# Fitting a nanobody to a DUF3253 protein

An arginine sits on a loop of our target, a DUF3253 domain-containing protein, placing a positive charge beside a helix lined with alanine, leucine and valine. We follow a nanobody as substitutions change how it meets this surface. All structures and binding effects here are computed, and none is measured in a laboratory.

Target sequence: MSCVSDEQVRACILVMCAERGTEKSVCPSECARRLAEGHHDAWRGLMAVVREQGAQLAHDGRIHVLQKNQRVDPRTARGPIRYRIARAEQQQQQQQHQHQQQQ

Starting nanobody: QVQLVETGGGLVQPGGSLRLSCTASGFTLSNYDMTWYRQAPGKQRELVAVILSSGDATNYTDSVRGRFTISRDNTKNMVYLQMNSLKPEDTAVYYCNVFLDDSWGQGTQVTVSS

Structure prediction before any mutation:
């Protein structure tokens, strides 16, 4: 009867990114492994939901998705990615740009 | 004016419990993801727990998982941290904040010592 909700996945990504701070990053498999609590191979089954929720957090401006230490769009990026916490000022700047585009 | 005030700290023996409270004023707490951080002497401030604005999902840093519980009462505009099975390494000043905000209040001192 145990499952991992979308909100639990998001909370895990946010905690791990915040633990690493604004200068370091977390890979999706690290998040999946924490969510699986060390069960052998169970983390692989969580990779899809981790990537989905990471993309949603990036869209919401909560984290950045990175490749080779460069910010990328998670919906089009191919290959290995990482997550890094977005600073409050960066989140405000991103929200301002999205607001201006809608006007 | 926006304020977050932490209370509930104190001196406790190892294995004991404390409940910290965070009272928010000047904003609606339920609209924000809320956190507890802590800072031990000579160390950097570290994340302890998060509670999301949607769904009330929680998560914790590994060192407190299973011992601490973050919760909130939106009708009282308060966030709580229940700390059980306290250890000397939990000794720190504890801060409540909106997730990712870099403005910090006074915090509340927790000291775990035999």
């Amino acid at each position: 009867m145990s499952c991992v909700s979308d909100e639990q996945v998001r909370a895990c990504i946010l905690v791990m990114c915040a633990e690493r701070g604004t200068e370091k990053s977390v890979c999706p498999s690290e998040c999946a492994r924490r969510l699986a609590e060390g069960h052998h191979d169970a983390w692989r089954g969580l990779m899809a939901v981790v990537r989905e929720q990471g993309a949603q957090l990036a869209h919401d401006g909560r984290i950045h998705v990175l490749q080779k230490n460069q910010r990328v769009d998670p919906r089009t990026a191919r290959g290995p990615i990482r997550y890094r916490i977005a600073r409050a000022e960066q989140q405000q700047q991103q929200q301002q740009h999205q607001h201006q585009q809608q006007q | 004016q926006v304020q977050l005030v932490e209370t509930g700290g104190g001196l406790v023996q190892p294995g004991g419990s404390l409940r910290l409270s965070c009272t928010a004023s000047g904003f609606t707490l339920s609209n924000y993801d809320m956190t507890w951080y802590r800072q031990a002497p000579g160390k950097q401030r570290e994340l302890v727990a998060v509670i999301l604005s949607s769904g009330d999902a929680t998560n914790y840093t590994d060192s407190v998982r299973g011992r601490f519980t973050i919760s909130r009462d939106n009708t009282k505009n308060m966030v709580y941290l229940q700390m059980n099975s306290l250890k000397p390494e939990d000794t720190a000043v504890y801060y409540c904040n909106v997730f990712l905000d870099d403005s910090w209040g006074q915090g509340t001192q927790v000291t775990v010592s035999s």

Numbering is sequential along each chain, with no antibody scheme. The nanobody uses its framework and three variable loops, CDR1 to CDR3. Each round alters the incumbent, the best design so far, so substituted residues always belong to the binder.

## The loops at the starting interface

Round 1: what do Asp33→Arg and Leu100→Thr do?

Prediction: Binding is expected to weaken greatly, and no reliable pose emerges. Asp33 forms a salt bridge with target Arg62, which another arginine would probably repel. Threonine also offers less nonpolar surface than the leucine resting on target Ile85 and Gln91.

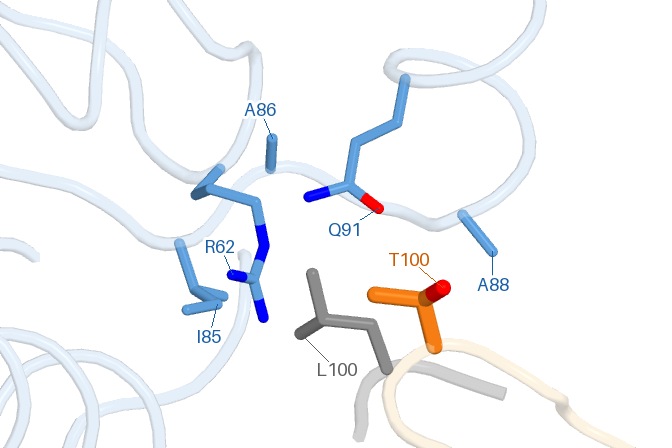
Leu100→Thr overlaid on the incumbent's pose near target Ile85 and Gln91, with the old side chain gray, the new orange and target residues blue. Each close-up shows one of several predicted models, with close polar atoms joined by dashes; the discussion ignores those that don't recur across predictions.

Round 2: how about Ala57→Ile with Phe99→Thr?

Prediction: The effect is strongly negative, leaving the binder's placement uncertain. Ala57 lies against target Glu7 and Gln8, while Phe99 covers target Leu14, Ala18 and Ile85. Crowding at the first spot or lost hydrophobic cover at the second could be responsible.

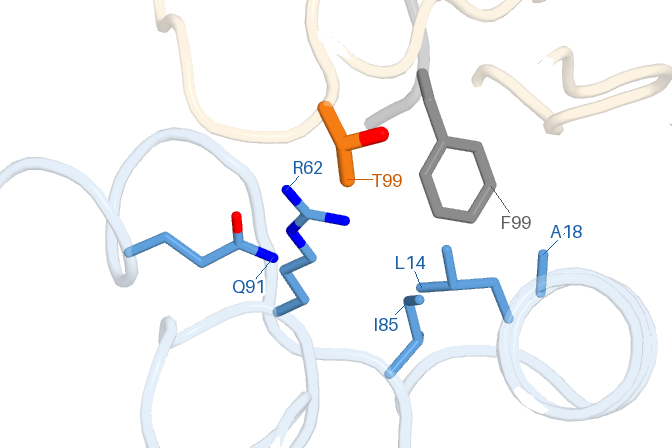
Phe99→Thr beside target Leu14, Ala18 and Ile85.

Round 3: what follows from Leu52→Phe and Phe99→Val?

Prediction: The modelled complex is greatly destabilized, with no dependable arrangement. A ring may not fit where Leu52 meets target Glu7, Arg10 and Ala11, and valine may be too short to replace Phe99.

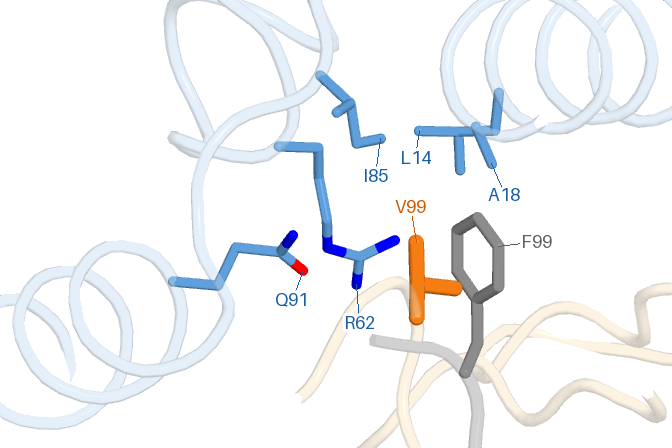
Phe99→Val near target Leu14, Ala18 and Ile85.

Round 4: how do Leu52→Ile, Ala57→His and Asn59→Asp fare?

Prediction: They are very harmful, and the binder cannot be placed reliably. Asn59 lies on target Ala11, Cys12 and Val15, which offer a charged aspartate no partner. The altered shapes at 52 and 57 may also disturb packing.

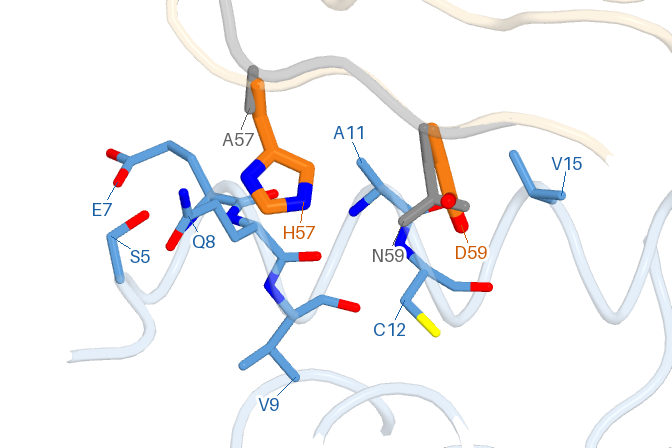
Asn59→Asp and Ala57→His overlaid on the incumbent's pose, near target Gln8, Ala11 and Cys12.

Round 5: what about Ser54→Arg with Leu100→Tyr?

Prediction: Computed binding strengthens, making this the incumbent. The pose shifts, and Arg54 leans on target Glu7, which serine only grazes, despite the like charge of target Arg10 nearby. Tyr100 keeps leucine's contact with target Ile85 and trades Gln91 for Ala18 and Thr22. Either longer side chain may supply the gain.

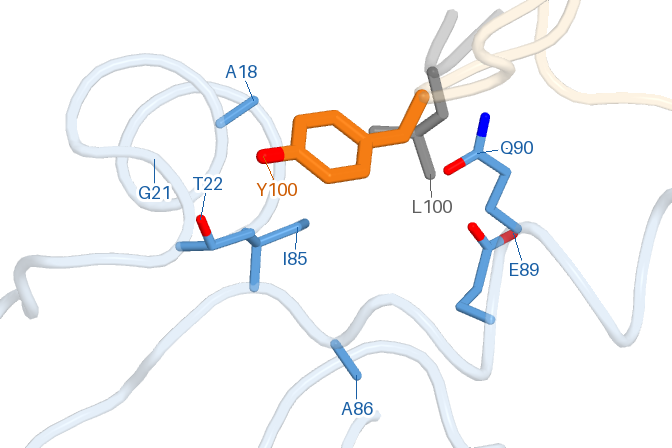
Leu100→Tyr among target Ala18, Thr22 and Ile85.

Round 6: what happens with Phe99→Arg, Tyr100→Leu and Asp102→Gln?

Prediction: Modelled binding weakens sharply, without a trustworthy pose. Arg99 would bring charge to phenylalanine's hydrophobic patch, leucine removes the tyrosine ring, and glutamine cannot keep the salt bridge Asp102 now makes with target Arg87.

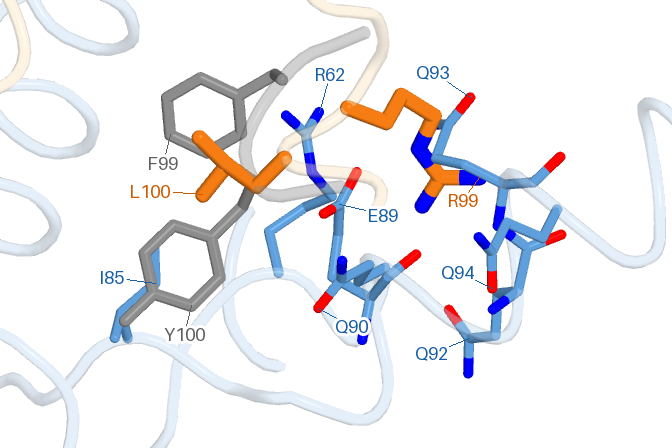
Phe99→Arg and Tyr100→Leu overlaid on the incumbent's pose, near target Arg62 and Ile85.

## CDR2 and the target helix

Round 7: what comes of Thr28→Leu and Leu52→Arg?

Prediction: The pair is very harmful and yields no clear pose. Thr28 has no steady contact, so suspicion falls on Arg52, which would put a positive charge where leucine touches target Arg10 and Ala11.

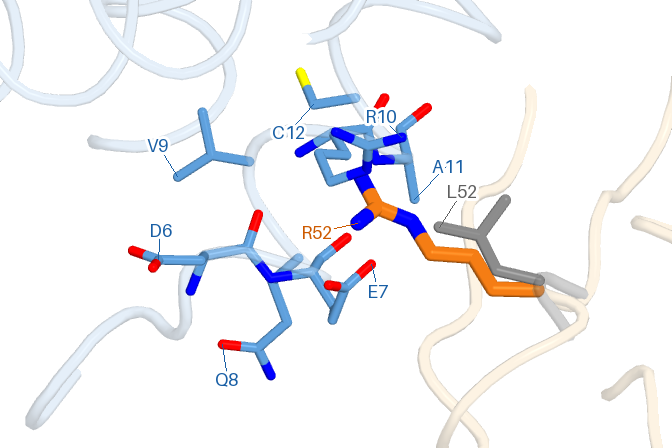
Leu52→Arg overlaid on the incumbent's pose, beside target Arg10 and Ala11.

Round 8: how do Tyr32→His, Arg54→Gln and Asp102→Tyr compare?

Prediction: The effect is negative. In a shifted pose, Gln54 replaces arginine's packing on target Glu7 with a hydrogen bond to Arg10, and position 32 still lacks a steady contact. Tyr102 gives up the salt bridge to target Arg87, plausibly the main cost.

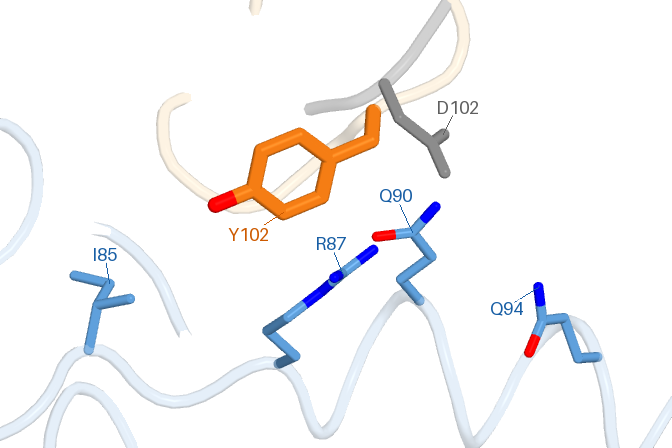
Asp102→Tyr near target Ile85 and Arg87.

Round 9: what does Leu52→Tyr do alone?

Prediction: It greatly destabilizes the computed complex, leaving no credible placement. Leucine's seat against target Arg10 and Ala11 probably cannot accommodate a large ring with a polar tip.

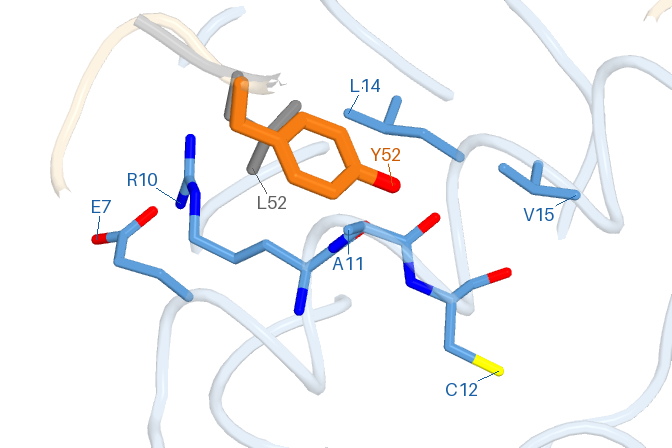
Leu52→Tyr overlaid on the incumbent's pose, beside target Glu7, Arg10 and Ala11.

## CDR3 and the target strand

Round 10: what does Tyr100→Pro change?

Prediction: It is helpful and is carried forward. Tyrosine's contacts with target Ala18, Thr22 and Ile85 give way to proline's with Ala88 and Gln91, and binder Phe99 also leaves Ile85. Contacts alone do not explain the gain, though proline may hold CDR3 in a useful shape.

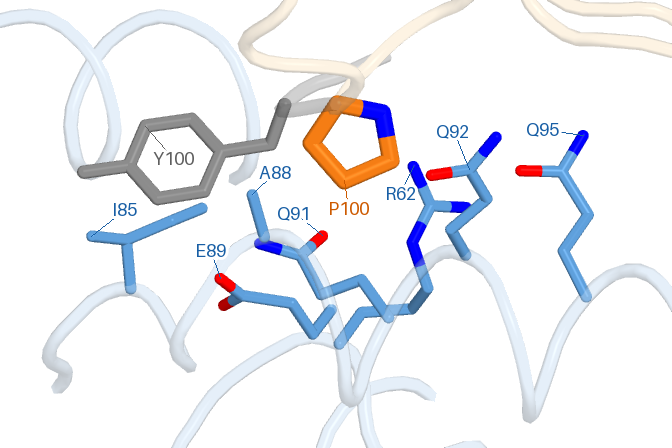
Tyr100→Pro near target Ile85, Ala88 and Gln91.

Round 11: what follows from Asp56→Glu, Phe99→Ile and Asp101→Gly?

Prediction: Binding is expected to strengthen greatly, and all three join the incumbent. The pose shifts. Glu56 reaches target Glu7, where aspartate has no steady contact. Ile99 keeps target Leu14 and exchanges Ala18 for Arg62 and Ile85, while Gly101 sheds a charge that only brushes target Gln92.

Elsewhere, binder Asn31 gains a backbone hydrogen bond to target Arg62, and binder Asp33 settles against Leu14 and Arg62, although packing on target Gln8, Arg10 and Gln91 is lost. A closer fit around Arg62 may explain the gain, but no single substitution can be credited.

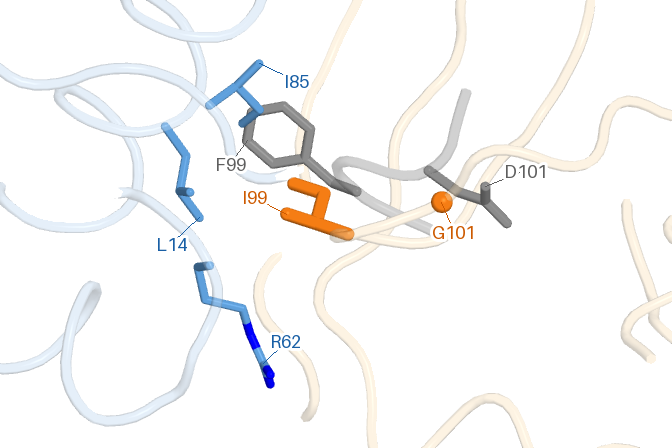
Phe99→Ile and Asp101→Gly near target Leu14, Arg62 and Ile85, with the old binder overlaid on the new pose.

## The helix face and neighboring loops

Round 12: how about Val50→Ala with Leu52→Asn?

Prediction: The effect is strongly negative. Val50 covers target Leu14 and Val15, but alanine only skims Val15. In a different pose, position 52 leaves target Glu7 and Ala11 to hydrogen-bond with Glu19. The two hydrophobic side chains seem to help position the binder on the helix.

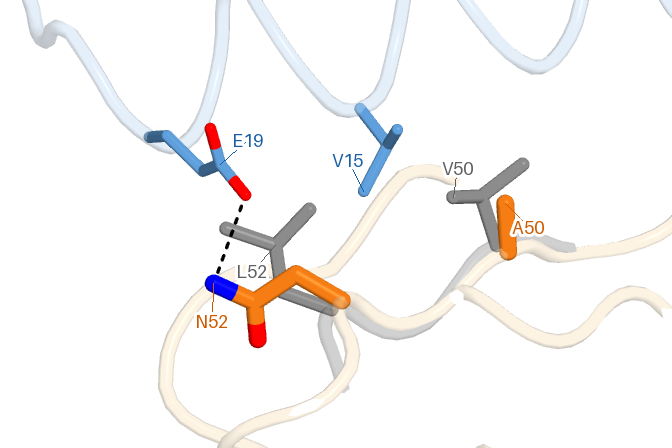
Leu52→Asn and Val50→Ala near target Val15 and Glu19, with the old binder overlaid on the new pose.

Round 13: what do Tyr32→Gln, Pro100→Glu and Asp102→His do?

Prediction: Computed binding weakens greatly. Position 32 loses a faint touch on target Arg62, and position 100 moves from target Ala86 and Arg87 to Arg62. His102 rests on target Gln91 instead of hydrogen-bonding to the Ala88 backbone. Despite gains elsewhere, CDR1 loses its new hydrogen bond and packing, a likely cost.

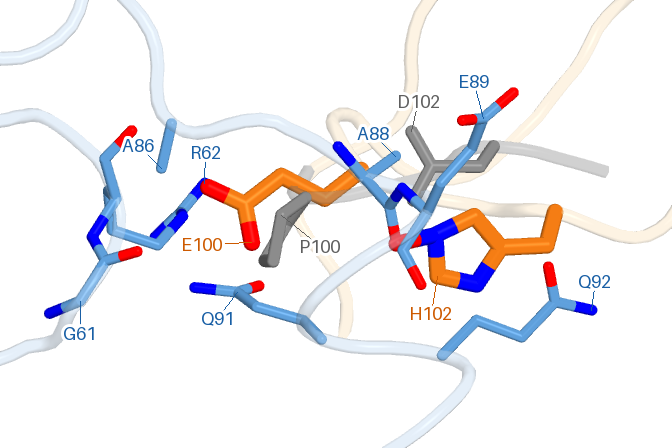
Asp102→His and Pro100→Glu among target Arg62, Ala88 and Gln91.

Round 14: what happens with Pro100→Arg and Gly101→Asn?

Prediction: They strongly destabilize the modelled complex. Arg100 keeps target Ala86 and swaps Arg87 for Ile85, while position 101 still has no steady partner. Binder Asn31 and Asp102 lose their hydrogen bonds, and Ile99 slips from target Arg62 to Ala18. The proline and glycine may support a loop shape their replacements disfavor.

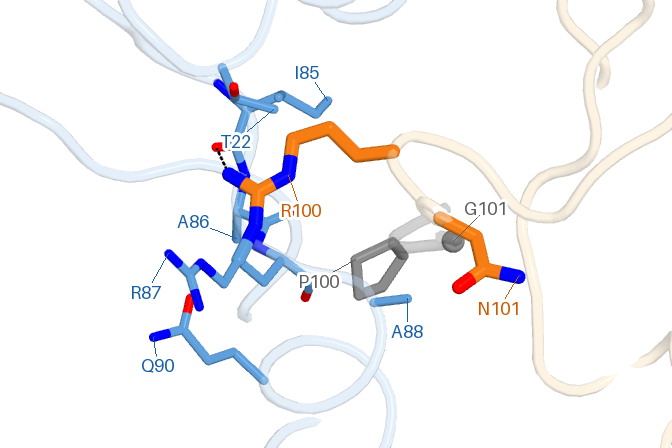
Pro100→Arg and Gly101→Asn near target Ile85, Ala86 and Arg87, with the old binder overlaid on the new pose.

Round 15: what does Asn59→Gln change?

Prediction: It is very harmful. Glutamine touches the same target residues, Ala11, Cys12 and Val15, yet binder Val50 and Ile99 lose target Leu14, and binder Asp33 stops packing against Arg62. One extra methylene may wedge the surfaces apart.

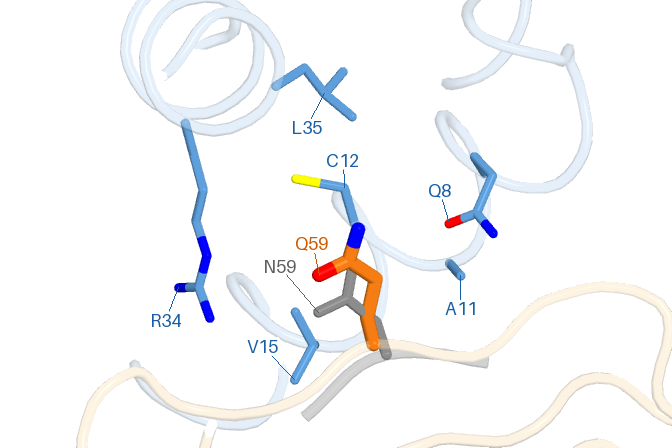
Asn59→Gln beside target Ala11, Cys12 and Val15.

Round 16: how do Glu56→Tyr and Ile99→Tyr fare?

Prediction: Binding is expected to weaken sharply. Tyr56 loses target Glu7. Tyr99 keeps target Leu14 and Arg62 and hydrogen-bonds to the Leu14 backbone, but drops Ile85. The pose shifts and CDR1 loses contacts with Leu14 and Arg62, perhaps displaced by the ring at 99.

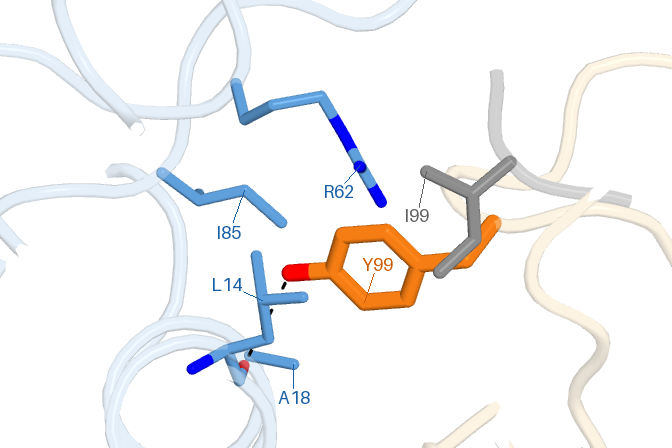
Ile99→Tyr near target Leu14, Arg62 and Ile85, with the old binder overlaid on the new pose.

Round 17: what comes of Glu56→Gly, Ile99→Phe and Asp102→Asn?

Prediction: The effect is heavily negative. Gly56 loses target Glu7, Phe99 trades target Arg62 for Ala18, and Asn102 loses the hydrogen bond to target Ala88. CDR1 again sheds contacts around Arg62, and new ones with the target's glutamine-rich tail apparently do not compensate.

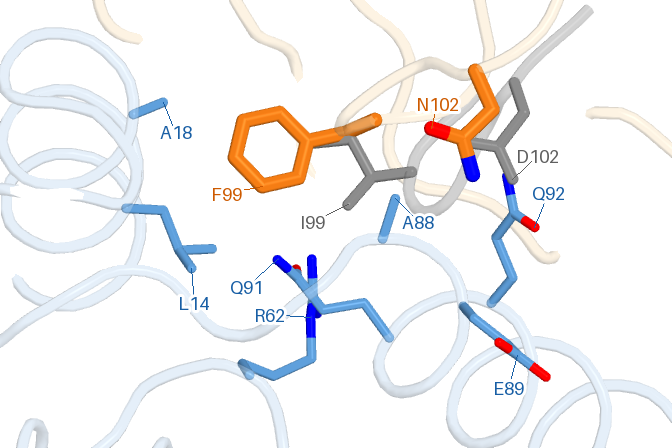
Ile99→Phe and Asp102→Asn near target Leu14, Arg62 and Ala88, with the old binder overlaid on the new pose.

Round 18: what about Val50→Asp and Leu52→Asp?

Prediction: The computed complex is severely destabilized, and its geometry is uncertain. Val50 rests on target Leu14 and Val15, and Leu52 on target Glu7 and Ala11. Aspartates would probably pay for burying their charges here, and Glu7 could add repulsion.

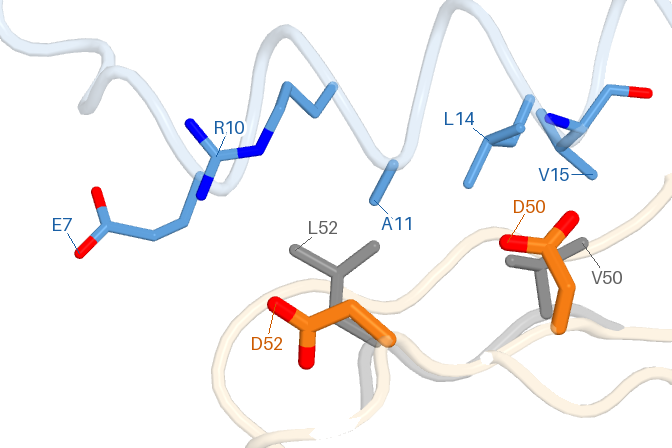
Val50→Asp and Leu52→Asp overlaid on the incumbent's pose, near target Glu7, Leu14 and Val15.

## The whole interface

The best design comes from round 11 and is predicted to bind far more strongly than the start. It carries Ser54→Arg, Asp56→Glu, Phe99→Ile, Leu100→Pro and Asp101→Gly.

Final nanobody: QVQLVETGGGLVQPGGSLRLSCTASGFTLSNYDMTWYRQAPGKQRELVAVILSRGEATNYTDSVRGRFTISRDNTKNMVYLQMNSLKPEDTAVYYCNVIPGDSWGQGTQVTVSS

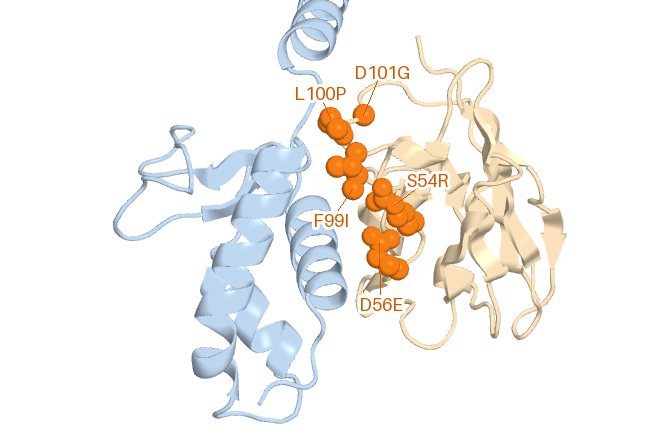
The final complex, with the target pale blue, the binder pale orange and side chains that differ from the start as orange spheres.

Along the target helix, the predictions favor modest, uncharged binder side chains: Val50 over Leu14 and Val15, Leu52 against Ala11, and Asn59 beside Cys12. Around target Arg62, they favor a design with an acid at 33, branched hydrophobic isoleucine at 99, and proline and glycine following it. Polar contacts complete the interface, with binder Asp102 meeting the Ala88 backbone, and the untested framework residues Thr61 and Asp62 meeting target Glu19 and Arg34.

The clearest things to avoid are tyrosine at 52 and glutamine at 59, each predicted to be very harmful alone. Combined substitutions also argue against charges at 50 or 52, a positive charge at 33, and an aromatic ring in place of Ile99.